# Reshaping a nanobody against YabP

The target is sporulation protein YabP from an Oscillospiraceae bacterium.

Target sequence: MDGGVFMQNNSIAAPQNIVMENRKNLRVSGVKDIDSFTETRIVLSTIMGELVIRGEDLHVTALDAETGDFSMTGNISSCVYSRKSVMDGPIKKLFR

Starting nanobody: QVQLQESGGGLVQPGGSLRLSCAASGRLSSNYVGSWFRQAPGKEREFVAVALGRGGKTFYADSVQGRFTVSRDDAKNTVYLQMNSLKPEDTAVYYCAISQPVGGGGYNEYWGQGTQVTVSS

Predicted complex (target, then binder):
């Protein structure tokens, strides 16, 4: 009877958290990959879009490929989602 | 607990090559991050290169891009820095750093004692 069970089972990207402490430490969940890294700029591909981190003396301290947990240190000045979408709508877009 | 031992430093002429090794004792997860830093006399320590997890990407400081290659040999628990086309500006103590996750979003970080690289004509 409970059709909602099938719908609930099909859903949802894991939640994403971003935790910044003292503008020196940053942890981000749901990271797919590091697209670029310099000591002043890190660009992350995440389940919620591209995340751009700017600052000075930035360093990656951990990236867990299985959980997508990312950690870094440095003097952080900003942490901003950018507008970047790789949209390749699968079969669902074919139906209106 | 992990301890790191760097080796491979020395004196080399400009244009020469050296390969630094960073051997880790103890257990490393496959997701560890291996990095190299350097510190020249009178300067702050600076980033050189990073190798992300097994099969992961590598990134380099602009000053060494195209000349240095960082790599990992996980069977030997060792991180390498291949340094080619060396310049006098590369003279520094080179430090290996390894960090790895410990659950709960935390990480452990380990540093070697450093190995001297001197590039002199």
């Amino acid at each position: 009877m409970d059709g909602g069970v099938f719908m609930q089972n099909n859903s949802i990207a894991a939640p994403q958290n971003i935790v910044m402490e003292n503008r020196k430490n940053l942890r981000v969940s749901g990271v797919k990959d590091i697209d670029s890294f310099t000591e002043t700029r890190i660009v992350l591909s995440t389940i919620m879009g591209e995340l751009v981190i700017r600052g000075e003396d930035l360093h990656v301290t951990a990236l867990d490929a299985e959980t997508g947990d990312f950690s870094m240190t440095g003097n952080i000045s900003s942490c901003v989602y950018s507008r970047k979408s790789v949209m390749d709508g699968p079969i669902k877009k074919l139906f209106r | 607990q992990v301890q790191l031992q760097e080796s491979g430093g020395g004196l080399v002429q400009p244009g020469g090559s050296l390969r630094l090794s960073c051997a880790a004792s103890g257990r490393l997860s496959s997701n560890y991050v291996g990095s190299w830093f350097r510190q020249a006399p009178g300067k702050e320590r600076e980033f050189v290169a990073v190798a992300l997890g097994r099969g992961g990407k590598t990134f380099y400081a602009d000053s060494v891009q195209g000349r240095f290659t960082v790599s990992r040999d996980d069977a030997k628990n060792t991180v390498y820095l291949q340094m080619n086309s060396l310049k006098p500006e590369d003279t520094a103590v080179y430090y290996c750093a390894i960090s790895q996750p410990v659950g709960g979003g935390g990480y452990n970080e380990y540093w070697g004692q450093g190995t001297q690289v001197t590039v002199s004509s």

All structures and binding effects here are computed, not measured, and may be mistaken.

## CDR2 and the neighboring loops

The first mutant combines L to I at position 52, S to T at position 99 and Q to G at position 100. Binder L52, in CDR2, rests against target I34 and V60. In CDR3, S99 lies against target T61 and hydrogen-bonds to its backbone, while Q100 only grazes it. Under these replacements, predicted binding is better, and the mutant becomes the template, the design on which further replacements are made. I52 additionally reaches target L63, while the other two positions keep their contacts. Isoleucine's branching may suit this hydrophobic patch, though the three effects cannot be separated here.

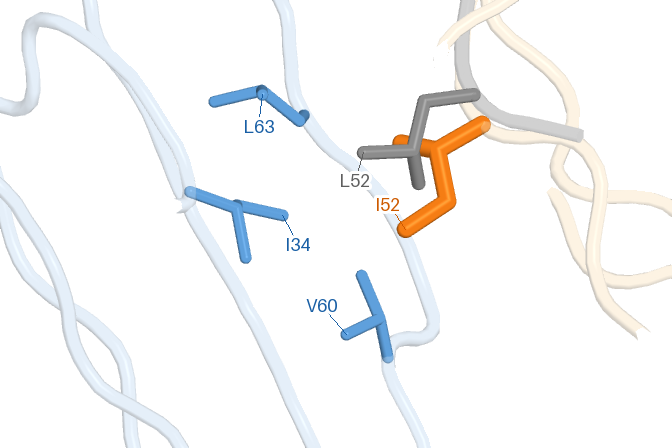
L to I at position 52, with the old side chain gray, the new one orange, and target I34, V60 and L63 blue. Only one of the repeated predictions is pictured each time, with dashes for its possible hydrogen bonds; the discussion ignores those that don't recur across predictions.

Next come N to F at position 31, I to F at position 52 and F to W at position 59. N31, in CDR1, skims target L63 and D64, I52 sits on the hydrophobic patch, and F59, in CDR2, covers target I34, S36 and F37. When it comes to this trio, predicted binding gets much worse. No reliable binding arrangement emerges, perhaps because the larger side chains crowd the interface.

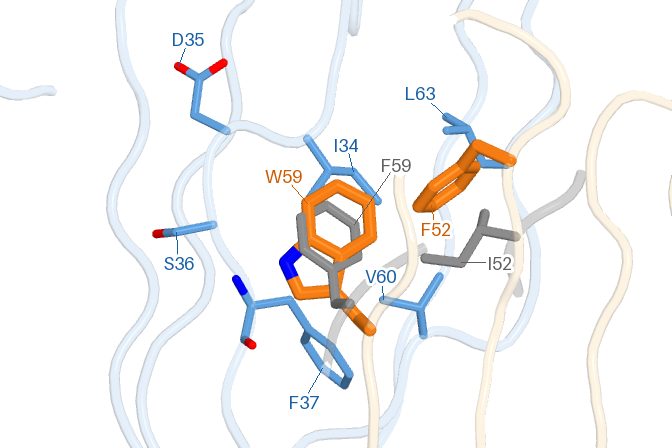
F to W at position 59 and I to F at position 52, near target I34, F37, V60 and L63.

Another mutant carries I to Q at position 52, on the hydrophobic patch, with T to G at position 99 and G to T at position 100, both beside target T61. Set against the template, it is a far weaker predicted binder. Its placement is uncertain, and putting a polar amide among hydrocarbon side chains may be one cause.

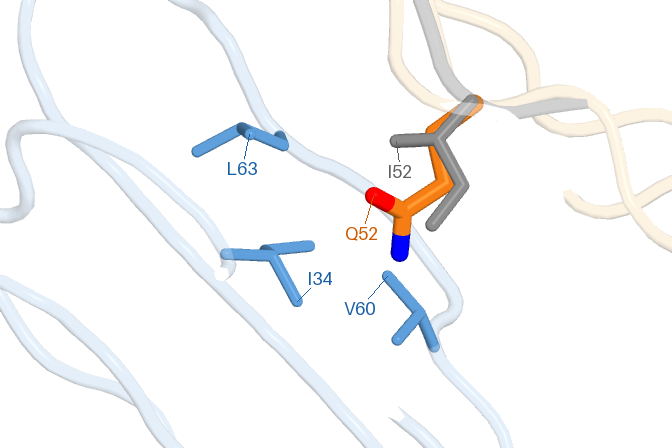
I to Q at position 52, overlaid on the template's pose beside target I34, V60 and L63.

I to L at position 52 alone restores the original residue where isoleucine touches target I34, V60 and L63. Under this replacement, modelled binding is much worse, with no dependable pose. Side-chain shape therefore seems to matter, at least alongside binder T99 and G100, since leucine does dock in the starting design.

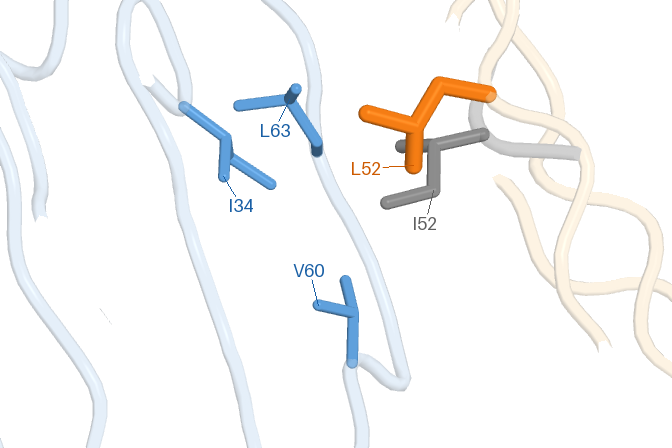
I to L at position 52, beside target I34, V60 and L63.

## CDR1 and the aromatic contact of CDR2

N to G at position 31 removes a side chain in light contact with target L63 and D64. Here predicted binding gets better, and this mutant becomes the template. G31 forms a backbone-to-backbone hydrogen bond with target L63, probably because small, flexible glycine lets the loop approach that strand.

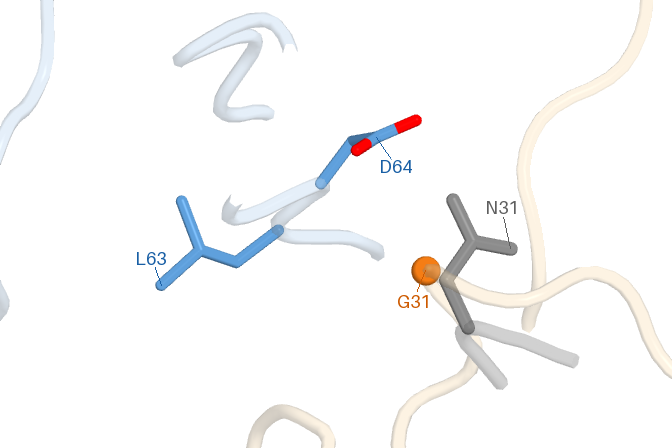
N to G at position 31, beside target L63 and D64.

S to P at position 29 alters a CDR1 residue with no lasting target contact. Compared with the template, this mutant is a roughly equivalent predicted binder and is not kept. Proline also stays clear of the target.

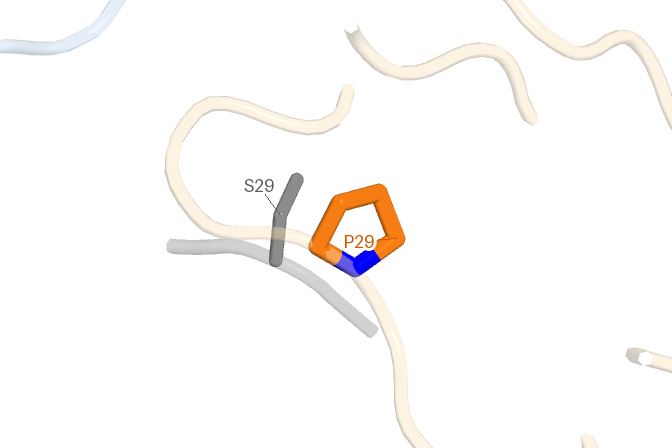
S to P at position 29, with no target residue near enough to show.

F to L at position 59 removes the ring lying over target I34, S36 and F37. Under this replacement, computed binding is far worse. No convincing complex forms, suggesting that leucine, although hydrophobic, cannot stand in for a broad aromatic face.

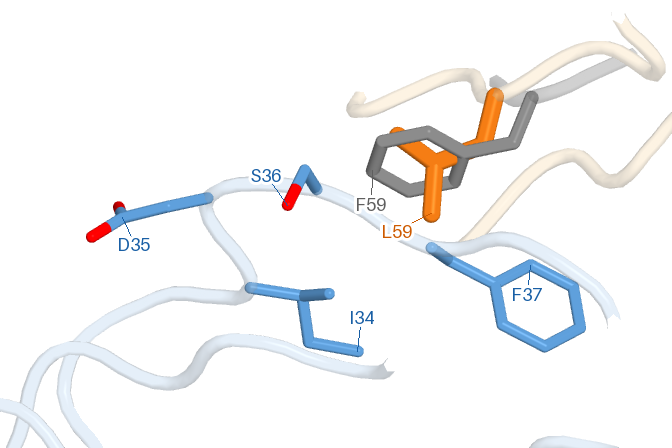
F to L at position 59, beside target I34, D35, S36 and F37.

G to Y at position 31 adds a large ring where the binder's backbone bonds to target L63. With tyrosine, predicted binding gets much worse. Y31 leans on target D64 and hydrogen-bonds to target E66, and binder F47 gains a backbone hydrogen bond to target E39. The bond to L63 is gone, however, and the new contacts apparently do not compensate.

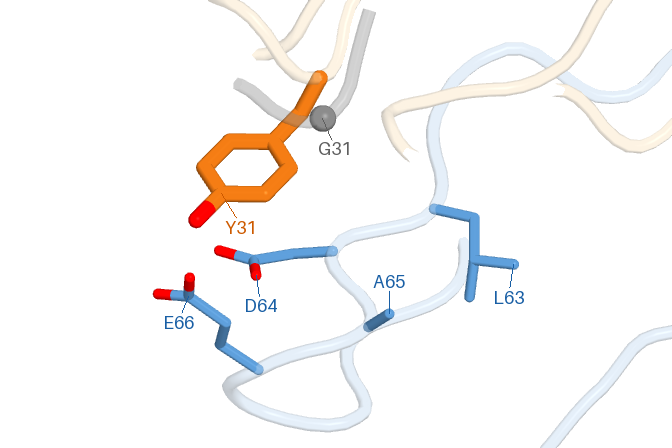
G to Y at position 31, beside target L63, D64, A65 and E66.

## Along the target's strands

V to A at position 33 trims a CDR1 side chain nestled against target V60, T61 and A62. This mutant is predicted to be a far weaker binder than the template. It has no settled pose, plausibly because alanine leaves a gap.

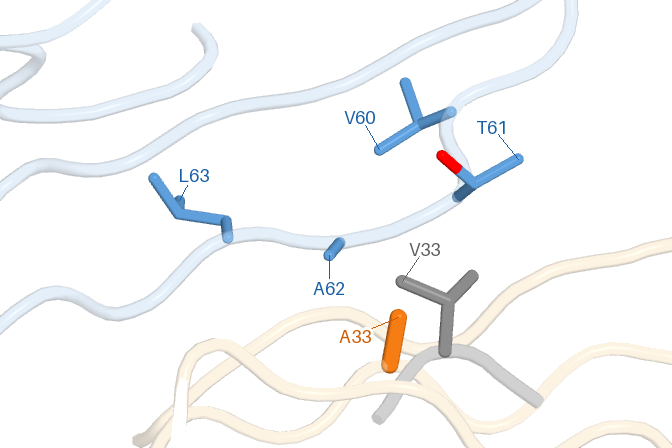
V to A at position 33, beside target V60, T61, A62 and L63.

K to Y at position 57 changes the CDR2 lysine that forms a salt bridge with target D33 and a hydrogen bond to the backbone of target I34. Under this replacement, expected binding is much worse. Docking becomes uncertain, likely because neutral tyrosine cannot reproduce the charge pairing.

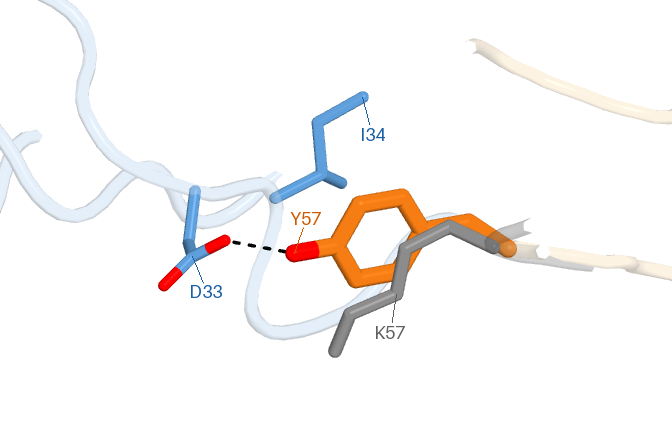
K to Y at position 57, beside target D33 and I34.

Y to S at position 107 removes a CDR3 ring that rests on target T61 and T73. When it comes to this replacement, predicted binding gets worse. S107 only brushes T61, and seems too short to span the two threonines.

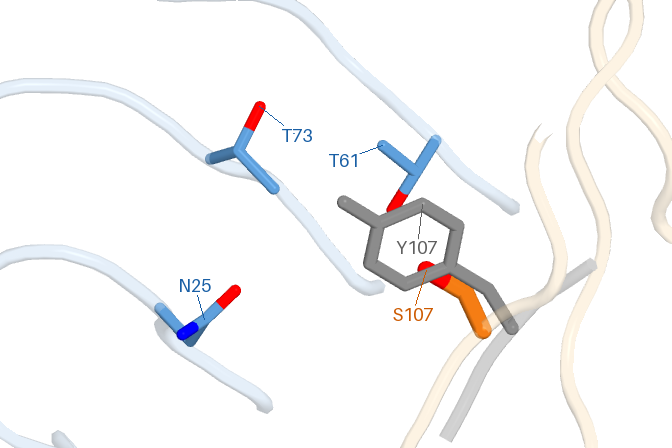
Y to S at position 107, beside target N25, T61 and T73.

The next mutant joins G to N at position 31, R to S at position 54 and T to S at position 99. G31 and T99 bond to the backbones of target L63 and T61 respectively, while R54, in CDR2, has no stable contact. Set against the template, it is a much weaker predicted binder. N31 trades the L63 bond for one to target D64, S54 stays free, and S99 keeps its hold on T61. Binder F47 gains a backbone hydrogen bond to target E39, while binder Y107 loses target T73. The missing L63 bond may again contribute, but no replacement is isolated.

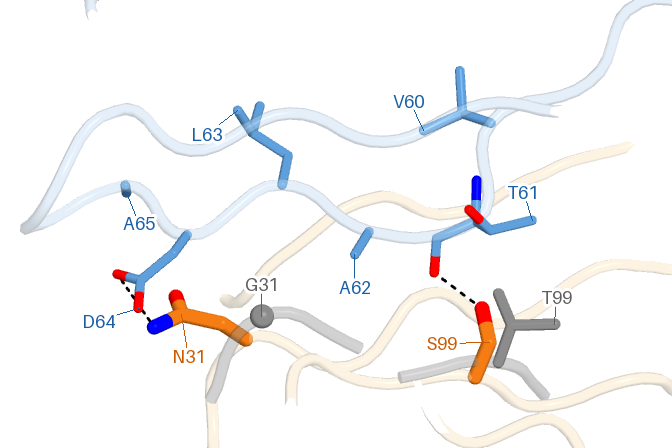
T to S at position 99 and G to N at position 31, near target T61, L63 and D64.

## CDR3 and CDR1 around target V60 to L63

P to D at position 101 swaps the CDR3 proline that sits against target A62. Under this replacement, modelled binding is far worse. No reliable pose results, possibly because aspartate loosens the loop and puts a charge beside a methyl group.

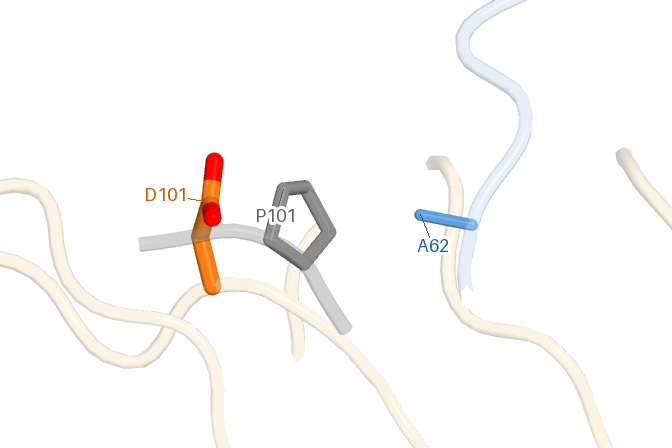
P to D at position 101, overlaid on the template's pose beside target A62.

V to R at position 33 brings a long, charged side chain to the contact with target V60, T61 and A62. With arginine, predicted binding gets much worse. The complex is poorly defined, as might be expected if the site is snug and largely nonpolar.

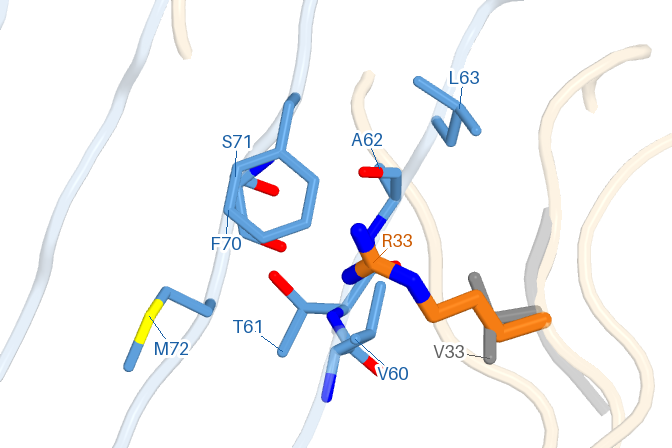
V to R at position 33, overlaid on the template's pose near target V60 to L63 and F70 to M72.

G to A at position 34 adds a methyl group to a CDR1 residue without persistent target contact. This mutant is a stronger predicted binder than the template and takes its place. A34 makes no lasting contact either, so contacts do not explain the gain. It may steady the backbone next to binder V33.

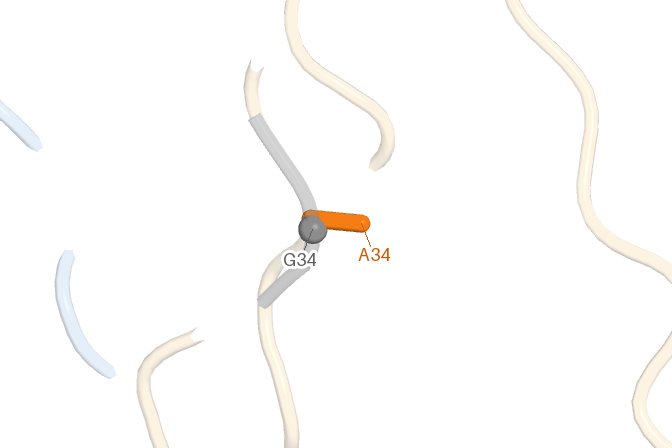
G to A at position 34, with no target residue near enough to show.

G to S at position 53, T to Q at position 99 and P to E at position 101 come together. G53, in CDR2, grazes target L63, while T99 holds target T61 and P101 meets target A62. Under these replacements, computed binding is much worse. No clear placement emerges, and longer polar side chains may fit poorly against this strand.

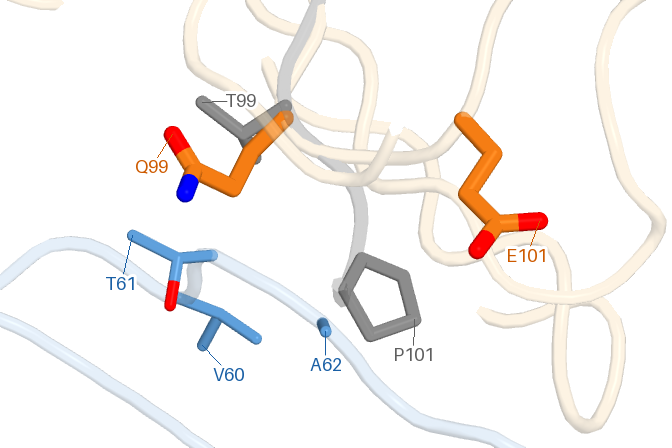
T to Q at position 99 and P to E at position 101, overlaid on the template's pose beside target V60, T61 and A62.

Another mutant combines V to W at position 33, T to I at position 99 and G to D at position 105. V33 touches target V60 to A62, T99 bonds to target T61, and G105, in CDR3, skims target R27. For this combination, predicted binding gets far worse. The pose is unreliable, with tryptophan's bulk one possible cause.

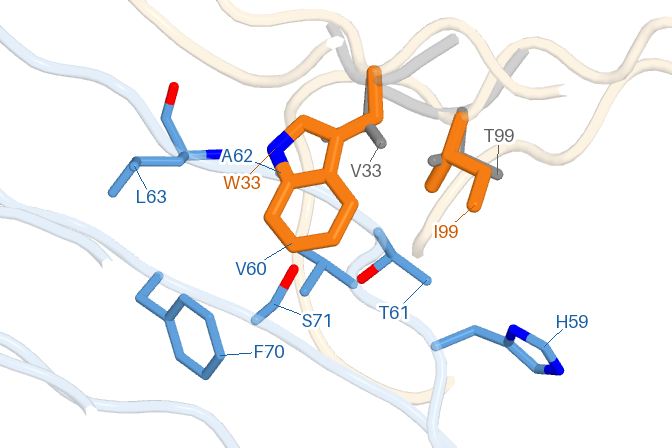
V to W at position 33 and T to I at position 99, overlaid on the template's pose near target H59 to L63.

V to W at position 33 alone enlarges the residue facing target V60, T61 and A62. Set against the template, this mutant is a far weaker predicted binder. Tryptophan by itself is enough to unsettle the pose. Together with alanine and arginine, it suggests a space sized closely for valine.

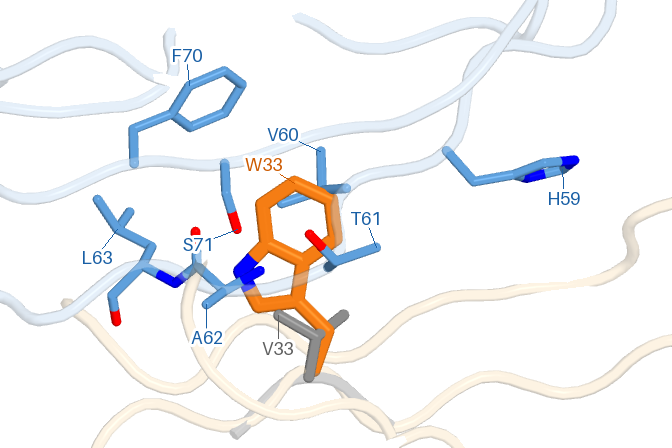
V to W at position 33, overlaid on the template's pose near target H59 to L63, F70 and S71.

S to P at position 29 returns on the template containing A34, where serine still has no regular target partner. Under this replacement, predicted binding is essentially unaffected, and the template stays. Proline again adds no lasting contact.

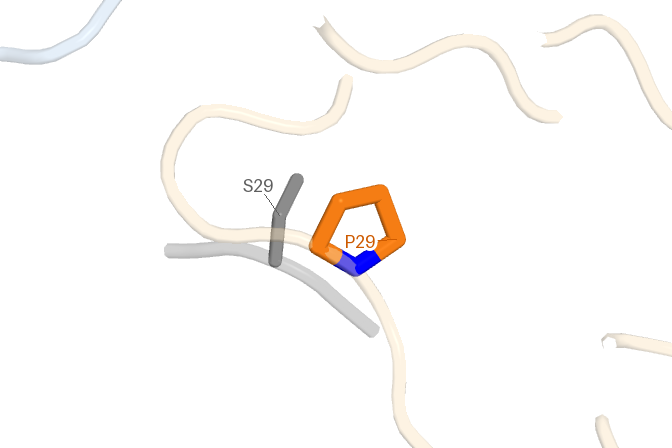
S to P at position 29, with no target residue within drawing range.

## What YabP wants from a binder

The best design carries G31, A34, I52, T99 and G100. It is predicted to bind far better than the start, with moderate confidence in its modelled interface.

Final nanobody: QVQLQESGGGLVQPGGSLRLSCAASGRLSSGYVASWFRQAPGKEREFVAVAIGRGGKTFYADSVQGRFTVSRDDAKNTVYLQMNSLKPEDTAVYYCAITGPVGGGGYNEYWGQGTQVTVSS

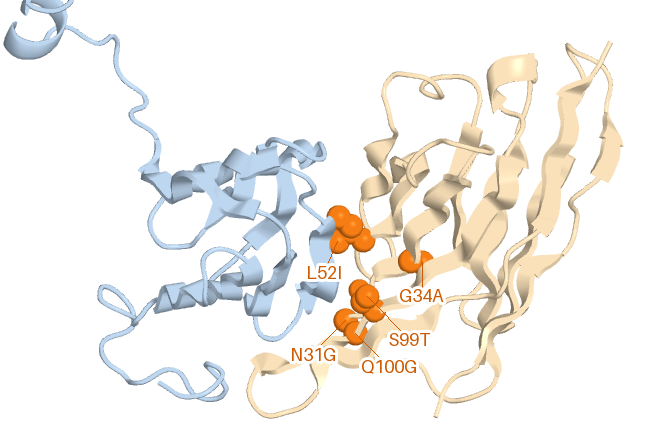
The final complex, with the target pale blue, the binder pale orange and the side chains that differ from the start as orange spheres.

Along target V60 to L63, the predictions favor a close fit with hydrogen bonds to the target's backbone. On the binder, that means glycine at 31, compact valine at 33, threonine at 99 and proline at 101, although threonine's own contribution is never isolated. They also favor isoleucine at 52 across target I34, V60 and L63, tyrosine at 107 over target T61 and T73, and alanine at 34 away from direct contact.

Along target D33 to F37, they favor positively charged lysine at binder position 57 and aromatic phenylalanine at 59. Binder F37 meets target H59, and binder F47 and V50 meet target F37, but these positions are untested.

The predictions argue against bulk at binder position 31, shrinking or enlarging V33, an acid at 101, and losing the charge at 57 or the rings at 59 and 107. Even leucine for isoleucine at 52 is disfavored, so shape appears to count alongside hydrophobicity.